# Minibinder mutations against a polymerase beta nucleotidyltransferase domain

The target is the polymerase beta nucleotidyltransferase domain-containing protein of Candidatus Hakubella thermalkaliphila.

Target sequence: MIDNRKSSVDKIACILEGDTDVRLAYLFGSQATRLAYPLSDIDIAVYLKDGDRRLCLQKEEELAKELVISLGTDKIDLVILNVAGVELEHKVITTGRLLFSRDEAERIEYEEGVLLRYLDIKPYLDEYDRLLFERIKAGPKK

Starting binder: MSEEELKAFYAELREKVKKLLSKVRKKILSGEKDLESPFNEFKKFLEDQKKENSENKEKQRLIRYFMEEAKIIFAVIFRRRRQ

Modelled complex:
């Protein structure tokens, strides 16, 4: 009873939900598929109110520090979705667990944007589709 | 097939995905229970395109790509409902 992963995730959700700059939060990565062992990493992704890169990096540092202090472990990986690449964003929304959402319309709109942006780049990630999609993306300037 | 025709076909399929997402968003926000009808309409559109373009291997590959992406989109939306 000393080491309860559900209690840790609940604590994380509570901490993040207390910060109004955090609009969405997800649990993702190995915690969705792994057995409950004490040293497993906890992968957290957040979507912030302000997408400015400098502010996002400052908030990332502040939140990571607060989470480490509150949970007594540095086995927490924090991702700021506003400045993440679309491939990671897509992984988070398709495989992750939503911890909270302050505004469902905002969440749906965000996730729609990720799905559309990923749709456009996925073929470049697949080797055998690359040639076909390069012809689609080639413009008169190339 | 020309690059212009291929680009236009891709743009048409992509526009249908945007319309699918917009319809689903409106249904979720209005509290409607039927989220599957927009996906069924999109799948039927893709099936019709598959028949209409049966001899065009490049269009067939694009149609297959969009069919797979629609499955992923549906899975994301279905998970939203359970949360």
């Amino acid at each position: 009873m000393i080491d309860n992963r559900k209690s840790s995730v609940d604590k994380i959700a509570c901490i993040l939900e207390g910060d109004t700059d955090v609009r969405l939060a997800y649990l993702f990565g190995s915690q969705a598929t792994r057995l409950a062992y004490p040293l497993s990493d906890i992968d957290i992704a957040v979507y912030l109110k302000d997408g400015d890169r400098r502010l996002c990096l400052q908030k990332e540092e502040e939140l990571a520090k607060e989470l480490v202090i509150s949970l007594g472990t540095d086995k927490i990986d924090l991702v700021i979705l506003n400045v993440a690449g679309v491939e990671l964003e897509h992984k988070v929304i398709t495989t992750g667990r939503l911890l909270f959402s302050r505004d469902e319309a905002e969440r749906i709109e965000y996730e729609e944007g990720v799905l559309l942006r990923y749709l456009d780049i996925k073929p470049y990630l697949d080797e055998y589709d690359r040639l076909l999609f390069e012809r689609i993306k080639a413009g008169p300037k190339k | 097939m020309s690059e212009e025709e291929l680009k236009a076909f891709y743009a048409e399929l992509r526009e249908k995905v945007k319309k699918l997402l917009s319809k689903v968003r409106k249904k979720i926000l209005s509290g409607e229970k039927d989220l599957e009808s927009p996906f069924n309409e999109f799948k039927k559109f893709l099936e019709d395109q598959k028949k209409e373009n049966s001899e065009n291997k490049e269009k067939q590959r694009l149609i297959r790509y969009f069919m797979e992406e629609a499955k992923i989109i549906f899975a994301v939306i279905f998970r939203r409902r359970r949360q």

All structures and binding effects here are computed, and none has been measured.

## Helix 3 and its neighbours

What happens when binder helix 3 takes the mutations Tyr65 to Leu, Glu69 to Asp and Ile72 to Val?

Prediction: The mutant ranks worse than the starting design, which remains the template. Tyr65 originally hydrogen-bonds to the backbone of target Leu119 and lies against Lys122, Pro123 and Phe133. Binder Glu69 also meets target Leu119 and Lys122, while Ile72 only grazes target His90. The mutant has no reliable placement, perhaps because smaller side chains leave this surface uncovered.

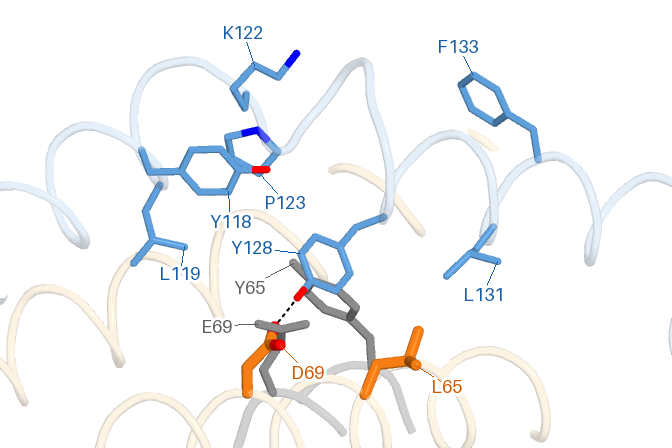
Tyr65 to Leu and Glu69 to Asp near target Leu119, Lys122 and Pro123, with old side chains gray, new ones orange and target residues blue. These views use one predicted model apiece and draw its polar contacts as dashes; the text follows the consensus of the predictions, so the two can differ.

How does the binder fare with Arg25 to Met in helix 1, plus Arg61 to Gln and Leu62 to Ala in helix 3?

Prediction: It comes out far behind. In the template, Arg25 and Arg61 form salt bridges with target Glu112 and Asp129 respectively, and Leu62 rests on target Leu132, Phe133 and Ile136. Removing both charges and a hydrophobic side chain may explain why no clear binding position emerges.

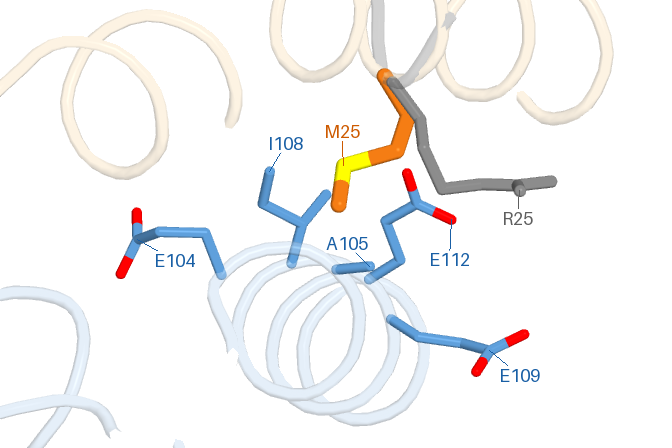
Arg25 to Met, overlaid on the earlier pose, near target Ile108, Glu109 and Glu112.

What follows from Ile73 to Met in helix 3, with Arg79 to Asn and Arg80 to Gln in the C-terminal loop?

Prediction: The modelled interaction gets stronger, and this mutant becomes the template. Met73 keeps isoleucine's contact with target Leu115 and also reaches Leu119. Asn79 gives up hydrogen bonds to the target backbone at Ile93 and Thr94. Gln80 loses a salt bridge with target Glu111 but removes a positive charge beside Arg107. Added packing and reduced repulsion could both contribute.

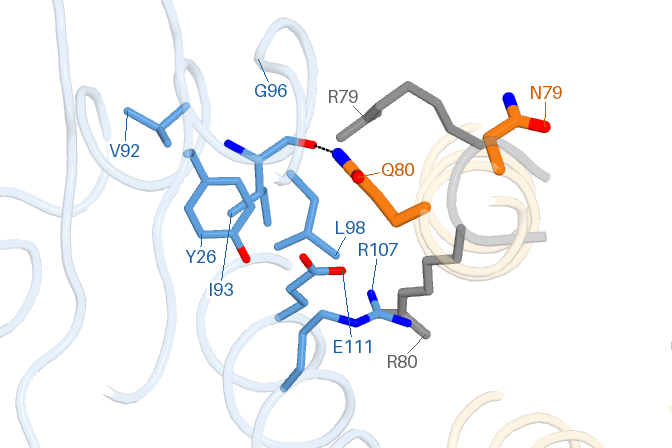
Arg80 to Gln and Arg79 to Asn near target Ile93, Arg107 and Glu111.

## Helix 1 and the chain ends

What is the effect of Ser2 to Ile at the N-terminus, Leu29 to Glu in helix 1 and Ile72 to Phe in helix 3?

Prediction: Predicted affinity is much lower, and the mutant's position is uncertain. Leu29 sits against target Glu104 and Ala105, so glutamate could bring like charges together. Ser2 and Ile72 only brush target Arg135 and Lys122 respectively, which reveals little about their replacements.

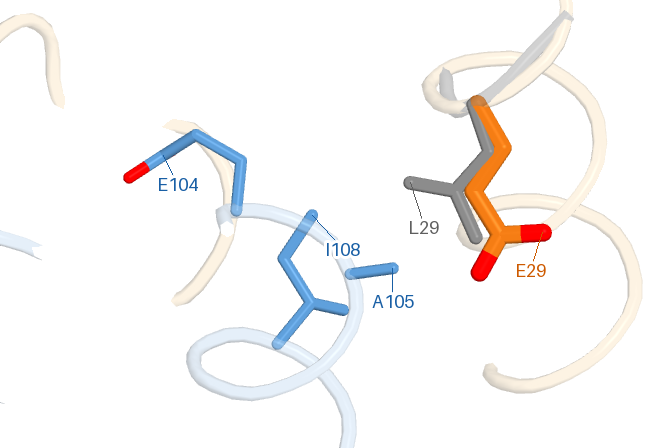
Leu29 to Glu beside target Glu104, Ala105 and Ile108.

Where does the binder rank with Tyr10 to Phe and Ile28 to Glu in helix 1, and Leu62 to Phe in helix 3?

Prediction: It ranks far worse, with no dependable binding arrangement. Phenylalanine lacks the hydroxyl that Tyr10 can offer target Asp120. Glutamate puts a charge where Ile28 covers target Ile108, and Phe62 adds bulk where leucine meets target Leu132, Phe133 and Ile136. Their separate effects are unknown.

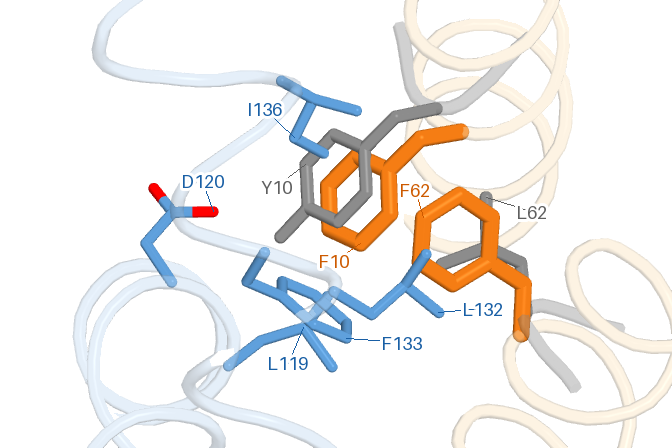
Tyr10 to Phe and Leu62 to Phe near target Asp120, Phe133 and Ile136.

What about Glu69 to Gln in helix 3 with Arg82 to Asn in the C-terminal loop?

Prediction: The pair is expected to help, and both mutations join the template. Gln69 stays against target Leu119 but loses a salt bridge with Lys122, and position 82 has no lasting contact before or after. Elsewhere, binder Leu29 gains target Ile108 and binder Gln83 gains target Leu98, while N-terminal contacts with target Arg135 disappear. These changes do not clearly explain the gain.

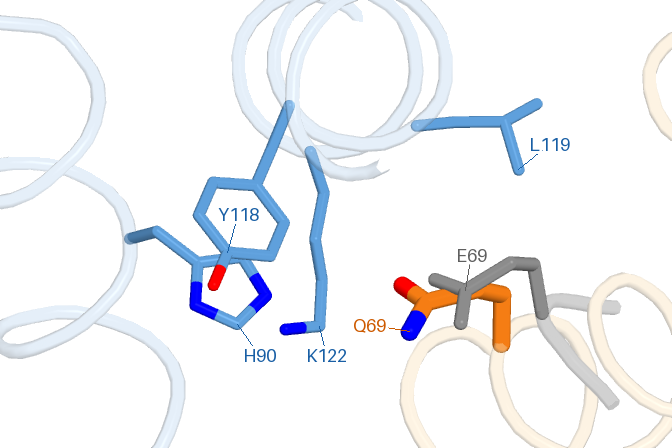
Glu69 to Gln near target Leu119 and Lys122.

How does the binder respond to Arg14 to Trp in helix 1, with Gln80 to Ile and Gln83 to Ala in the C-terminal loop?

Prediction: The modelled interaction gets much weaker. Trp14 lies against target Leu116, Leu119 and Asp120 but cannot keep arginine's salt bridge with Asp120. Ile80 loses glutamine's hydrogen bonds to the backbone of target Ile93 and Leu98, and Ala83 no longer touches Leu98. The binder shifts, and the new packing apparently fails to offset the lost polar contacts.

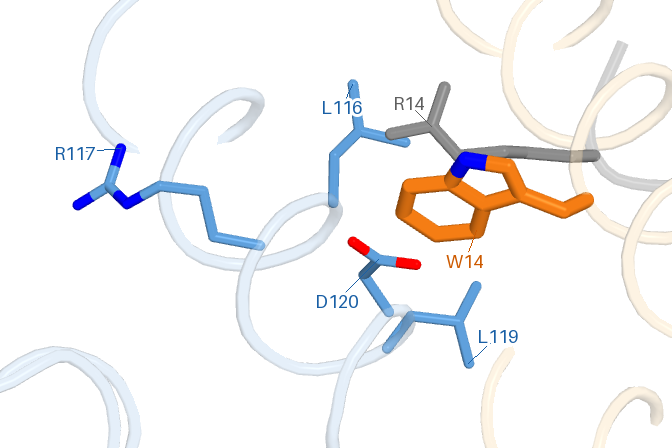
Arg14 to Trp near target Leu116, Leu119 and Asp120.

What do Tyr10 to Phe, Arg14 to His and Arg25 to Lys do together in helix 1?

Prediction: The ranking is essentially unchanged, and the template stays. As the binder shifts, Phe10 trades a hydrogen bond with target Asp120 for packing against Pro123, Tyr124 and Tyr128. His14 exchanges the Asp120 salt bridge for a hydrogen bond to the target's Leu119 backbone. Lys25 still touches target Glu112, though without a salt bridge. New contacts seem to balance those lost.

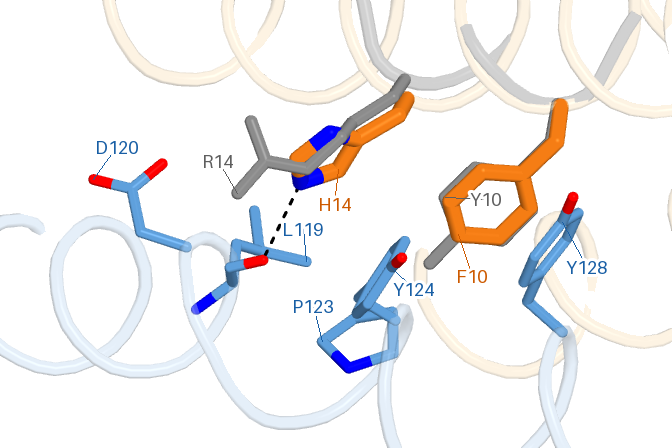
Tyr10 to Phe and Arg14 to His near target Leu119, Asp120 and Tyr124, with the old binder overlaid on the new pose.

What results from Leu21 to Glu and Leu29 to Val in helix 1, with Val76 to Thr in helix 3?

Prediction: This mutant falls far behind and cannot be placed reliably. Leu21 lies against target Glu112 and Leu116, where an acid could be repelled or poorly hydrated. Valine shortens the side chain facing target Glu104, Ala105 and Ile108. Threonine adds polarity where Val76 meets target Ile93, Thr94 and Leu115.

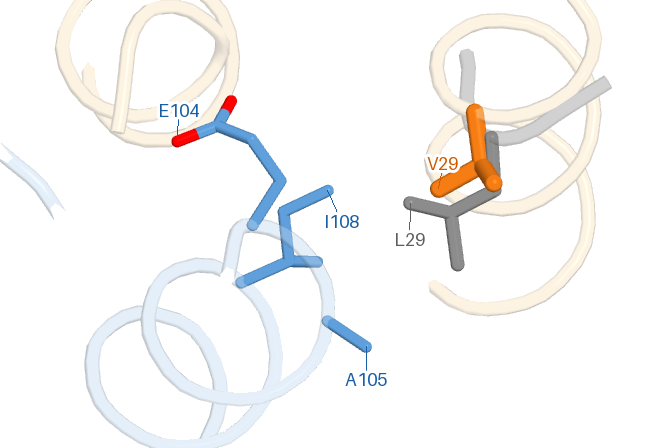
Leu29 to Val, overlaid on the earlier pose, beside target Glu104, Ala105 and Ile108.

## The C-terminal loop and the helical face

How do Gln80 to Thr and Gln83 to Met in the C-terminal loop compare with the template?

Prediction: Predicted affinity is about the same, so neither mutation is kept. Thr80 stays against target Leu98 and Arg107, replacing glutamine's bonds to the target backbone with a hydrogen bond to Arg107. Met83 only skims target Leu98, which glutamine packs against. One polar contact may be standing in for another.

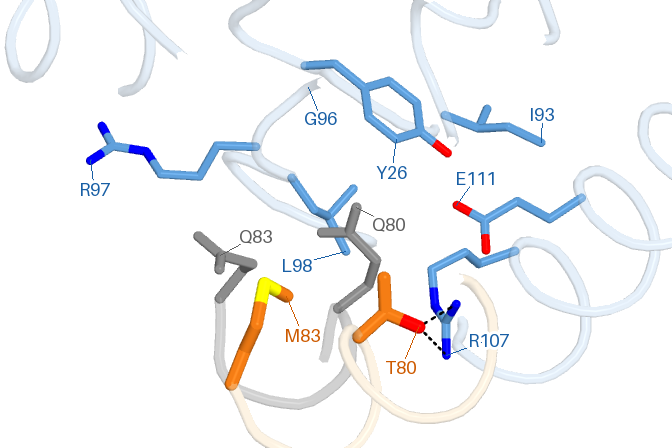
Gln80 to Thr and Gln83 to Met near target Ile93, Leu98 and Arg107.

What happens with Leu29 to Trp in helix 1 and Phe66 to Glu in helix 3?

Prediction: The pair is expected to hurt greatly, and the binding position is unresolved. Tryptophan may fit poorly where leucine meets target Glu104, Ala105 and Ile108. Glutamate replaces the ring that Phe66 lays against target Leu119, a hydrophobic partner ill-suited to a charge.

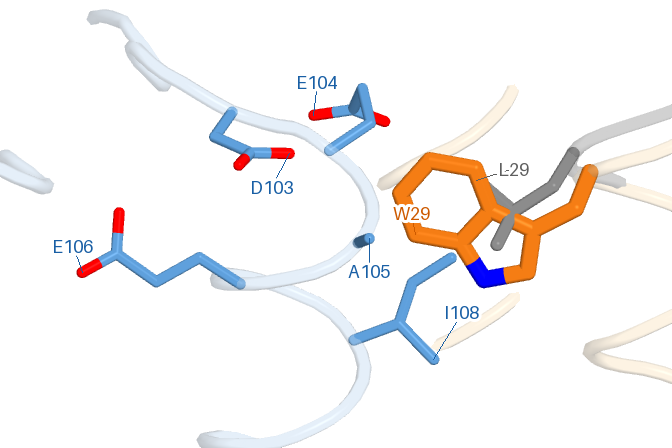
Leu29 to Trp, overlaid on the earlier pose, near target Glu104, Ala105 and Ile108.

Where does a mutant land with Glu3 to Lys in helix 1, Leu62 to Ile in helix 3 and Gln83 to Asn at the C-terminus?

Prediction: It comes out ahead and becomes the template. Position 3, previously without a stable partner, forms a salt bridge with target Glu127, despite nearby Arg130. Position 62 has no persistent contact before or after, and Asn83 leaves target Leu98 to graze Arg34. The binder shifts, bringing its Tyr10, Arg14 and Val17 onto target Leu119. Both the salt bridge and this packing may contribute.

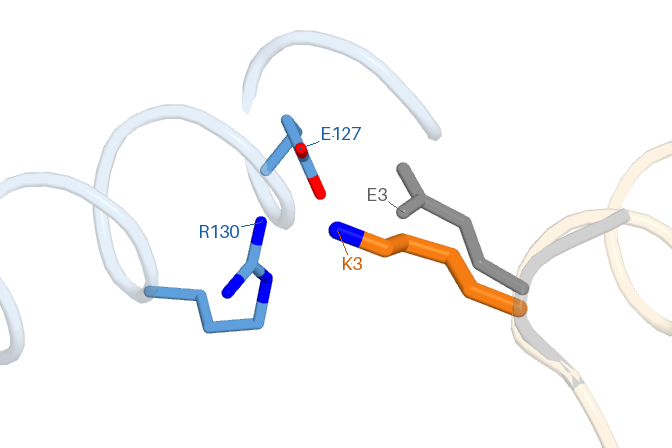
Glu3 to Lys near target Glu127 and Arg130, with the old binder overlaid on the new pose.

What comes of Lys7 to Arg and Leu21 to Ala in helix 1, with Ile77 to Ser in helix 3?

Prediction: The mutant ranks much worse and has no trustworthy pose. Lys7 has no regular partner, but Leu21 covers target Glu112 and Leu116. Ile77 lies against target Ile108 while making a backbone hydrogen bond with Arg107. Alanine and serine probably leave too little hydrophobic surface at these sites.

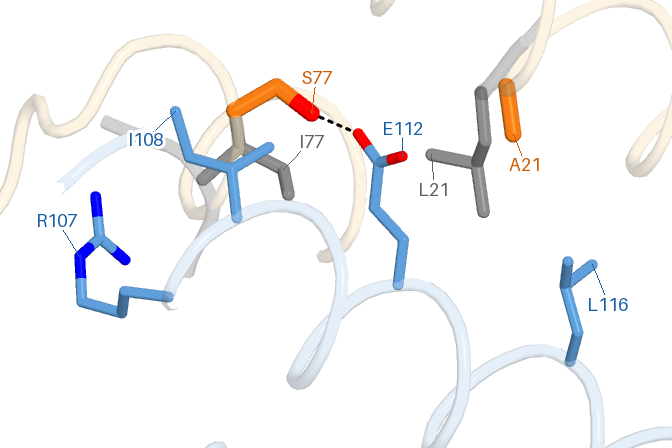
Ile77 to Ser and Leu21 to Ala near target Ile108, Glu112 and Leu116.

## Charged positions and loop contacts

How does the binder fare with Lys3 to Asn, Lys18 to Val and Leu21 to Arg, all in helix 1?

Prediction: The modelled interaction is far weaker, with no well-defined placement. Asparagine cannot form Lys3's salt bridge with target Glu127. Lys18 and Leu21 both rest on target Leu116, which valine may not reach and charged arginine may suit poorly.

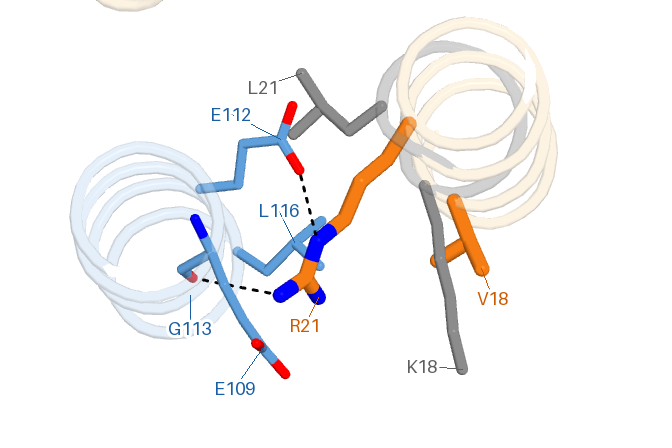
Leu21 to Arg and Lys18 to Val near target Glu112 and Leu116.

What is the result of Arg14 to Thr, Lys18 to Tyr and Arg25 to Glu along helix 1?

Prediction: Predicted affinity drops sharply. The binder shifts, and none of the three positions keeps a lasting contact. Arg14's salt bridge with target Asp120 goes, as do Lys18's packing on target Leu116 and Arg25's salt bridges with target Glu109 and Glu112. Glutamate at 25 is plausibly repelled by that acidic patch.

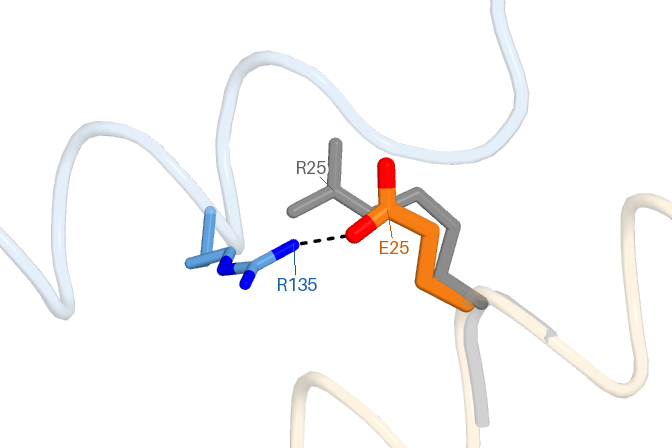
Arg25 to Glu with target Arg135, with the old binder overlaid on the new pose.

What about Lys7 to Val in helix 1, with Asn79 to Phe and Asn82 to Phe in the C-terminal loop?

Prediction: These mutations are expected to hurt badly. Position 7 remains without a partner. In the template, Asn79 touches target Leu98 and Asn82 hydrogen-bonds to the backbone of target Ala32 and Thr95. The binder shifts and neither phenylalanine holds a contact, suggesting that this site prefers small polar groups to rings.

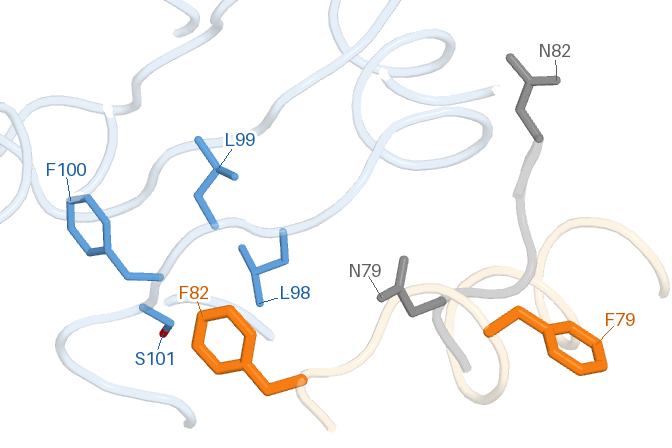
Asn82 to Phe and Asn79 to Phe with target Leu98, Leu99 and Phe100, with the old binder overlaid on the new pose.

## The whole interface

The best design carries Glu3 to Lys, Leu62 to Ile, Glu69 to Gln, Ile73 to Met, Arg79 to Asn, Arg80 to Gln, Arg82 to Asn and Gln83 to Asn. It ranks far above the start in the prediction, and its interface is modelled with confidence.

Final binder: MSKEELKAFYAELREKVKKLLSKVRKKILSGEKDLESPFNEFKKFLEDQKKENSENKEKQRIIRYFMEQAKIMFAVIFNQRNN

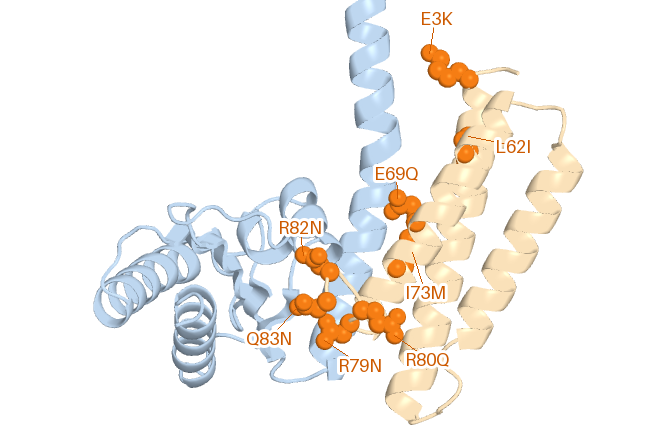
The final complex, with the target pale blue, the binder pale orange and side chains that differ from the start as orange spheres.

The predictions favor hydrophobic cover for target Ile108, Leu115, Leu116 and Leu119, supplied by binder Tyr10, Val17, Leu21, Ile28, Tyr65, Phe66, Met73 and Ile77, with Val76 against target Ile93 and Thr94. They also favor positive side chains facing the target's acids: Lys3 at Glu127, Arg14 at Asp120, and Arg25 at Glu109 and Glu112. Histidine at 14 and lysine at 25 are tolerated in one combination. In the C-terminal loop, neutral polar side chains fare well at 79, 80 and 82, while Arg81 pairs with target Glu111.

The predictions argue against acids at binder positions 21, 25, 28, 29 and 66, shrinking Leu21 or Ile77, and aromatic rings at 79 and 82. Every mutant that replaces Leu21 or Leu29 ranks far worse, although Leu29 has no steady target contact in the final model. Because no mutation is tested alone, each preference is an inference from combinations.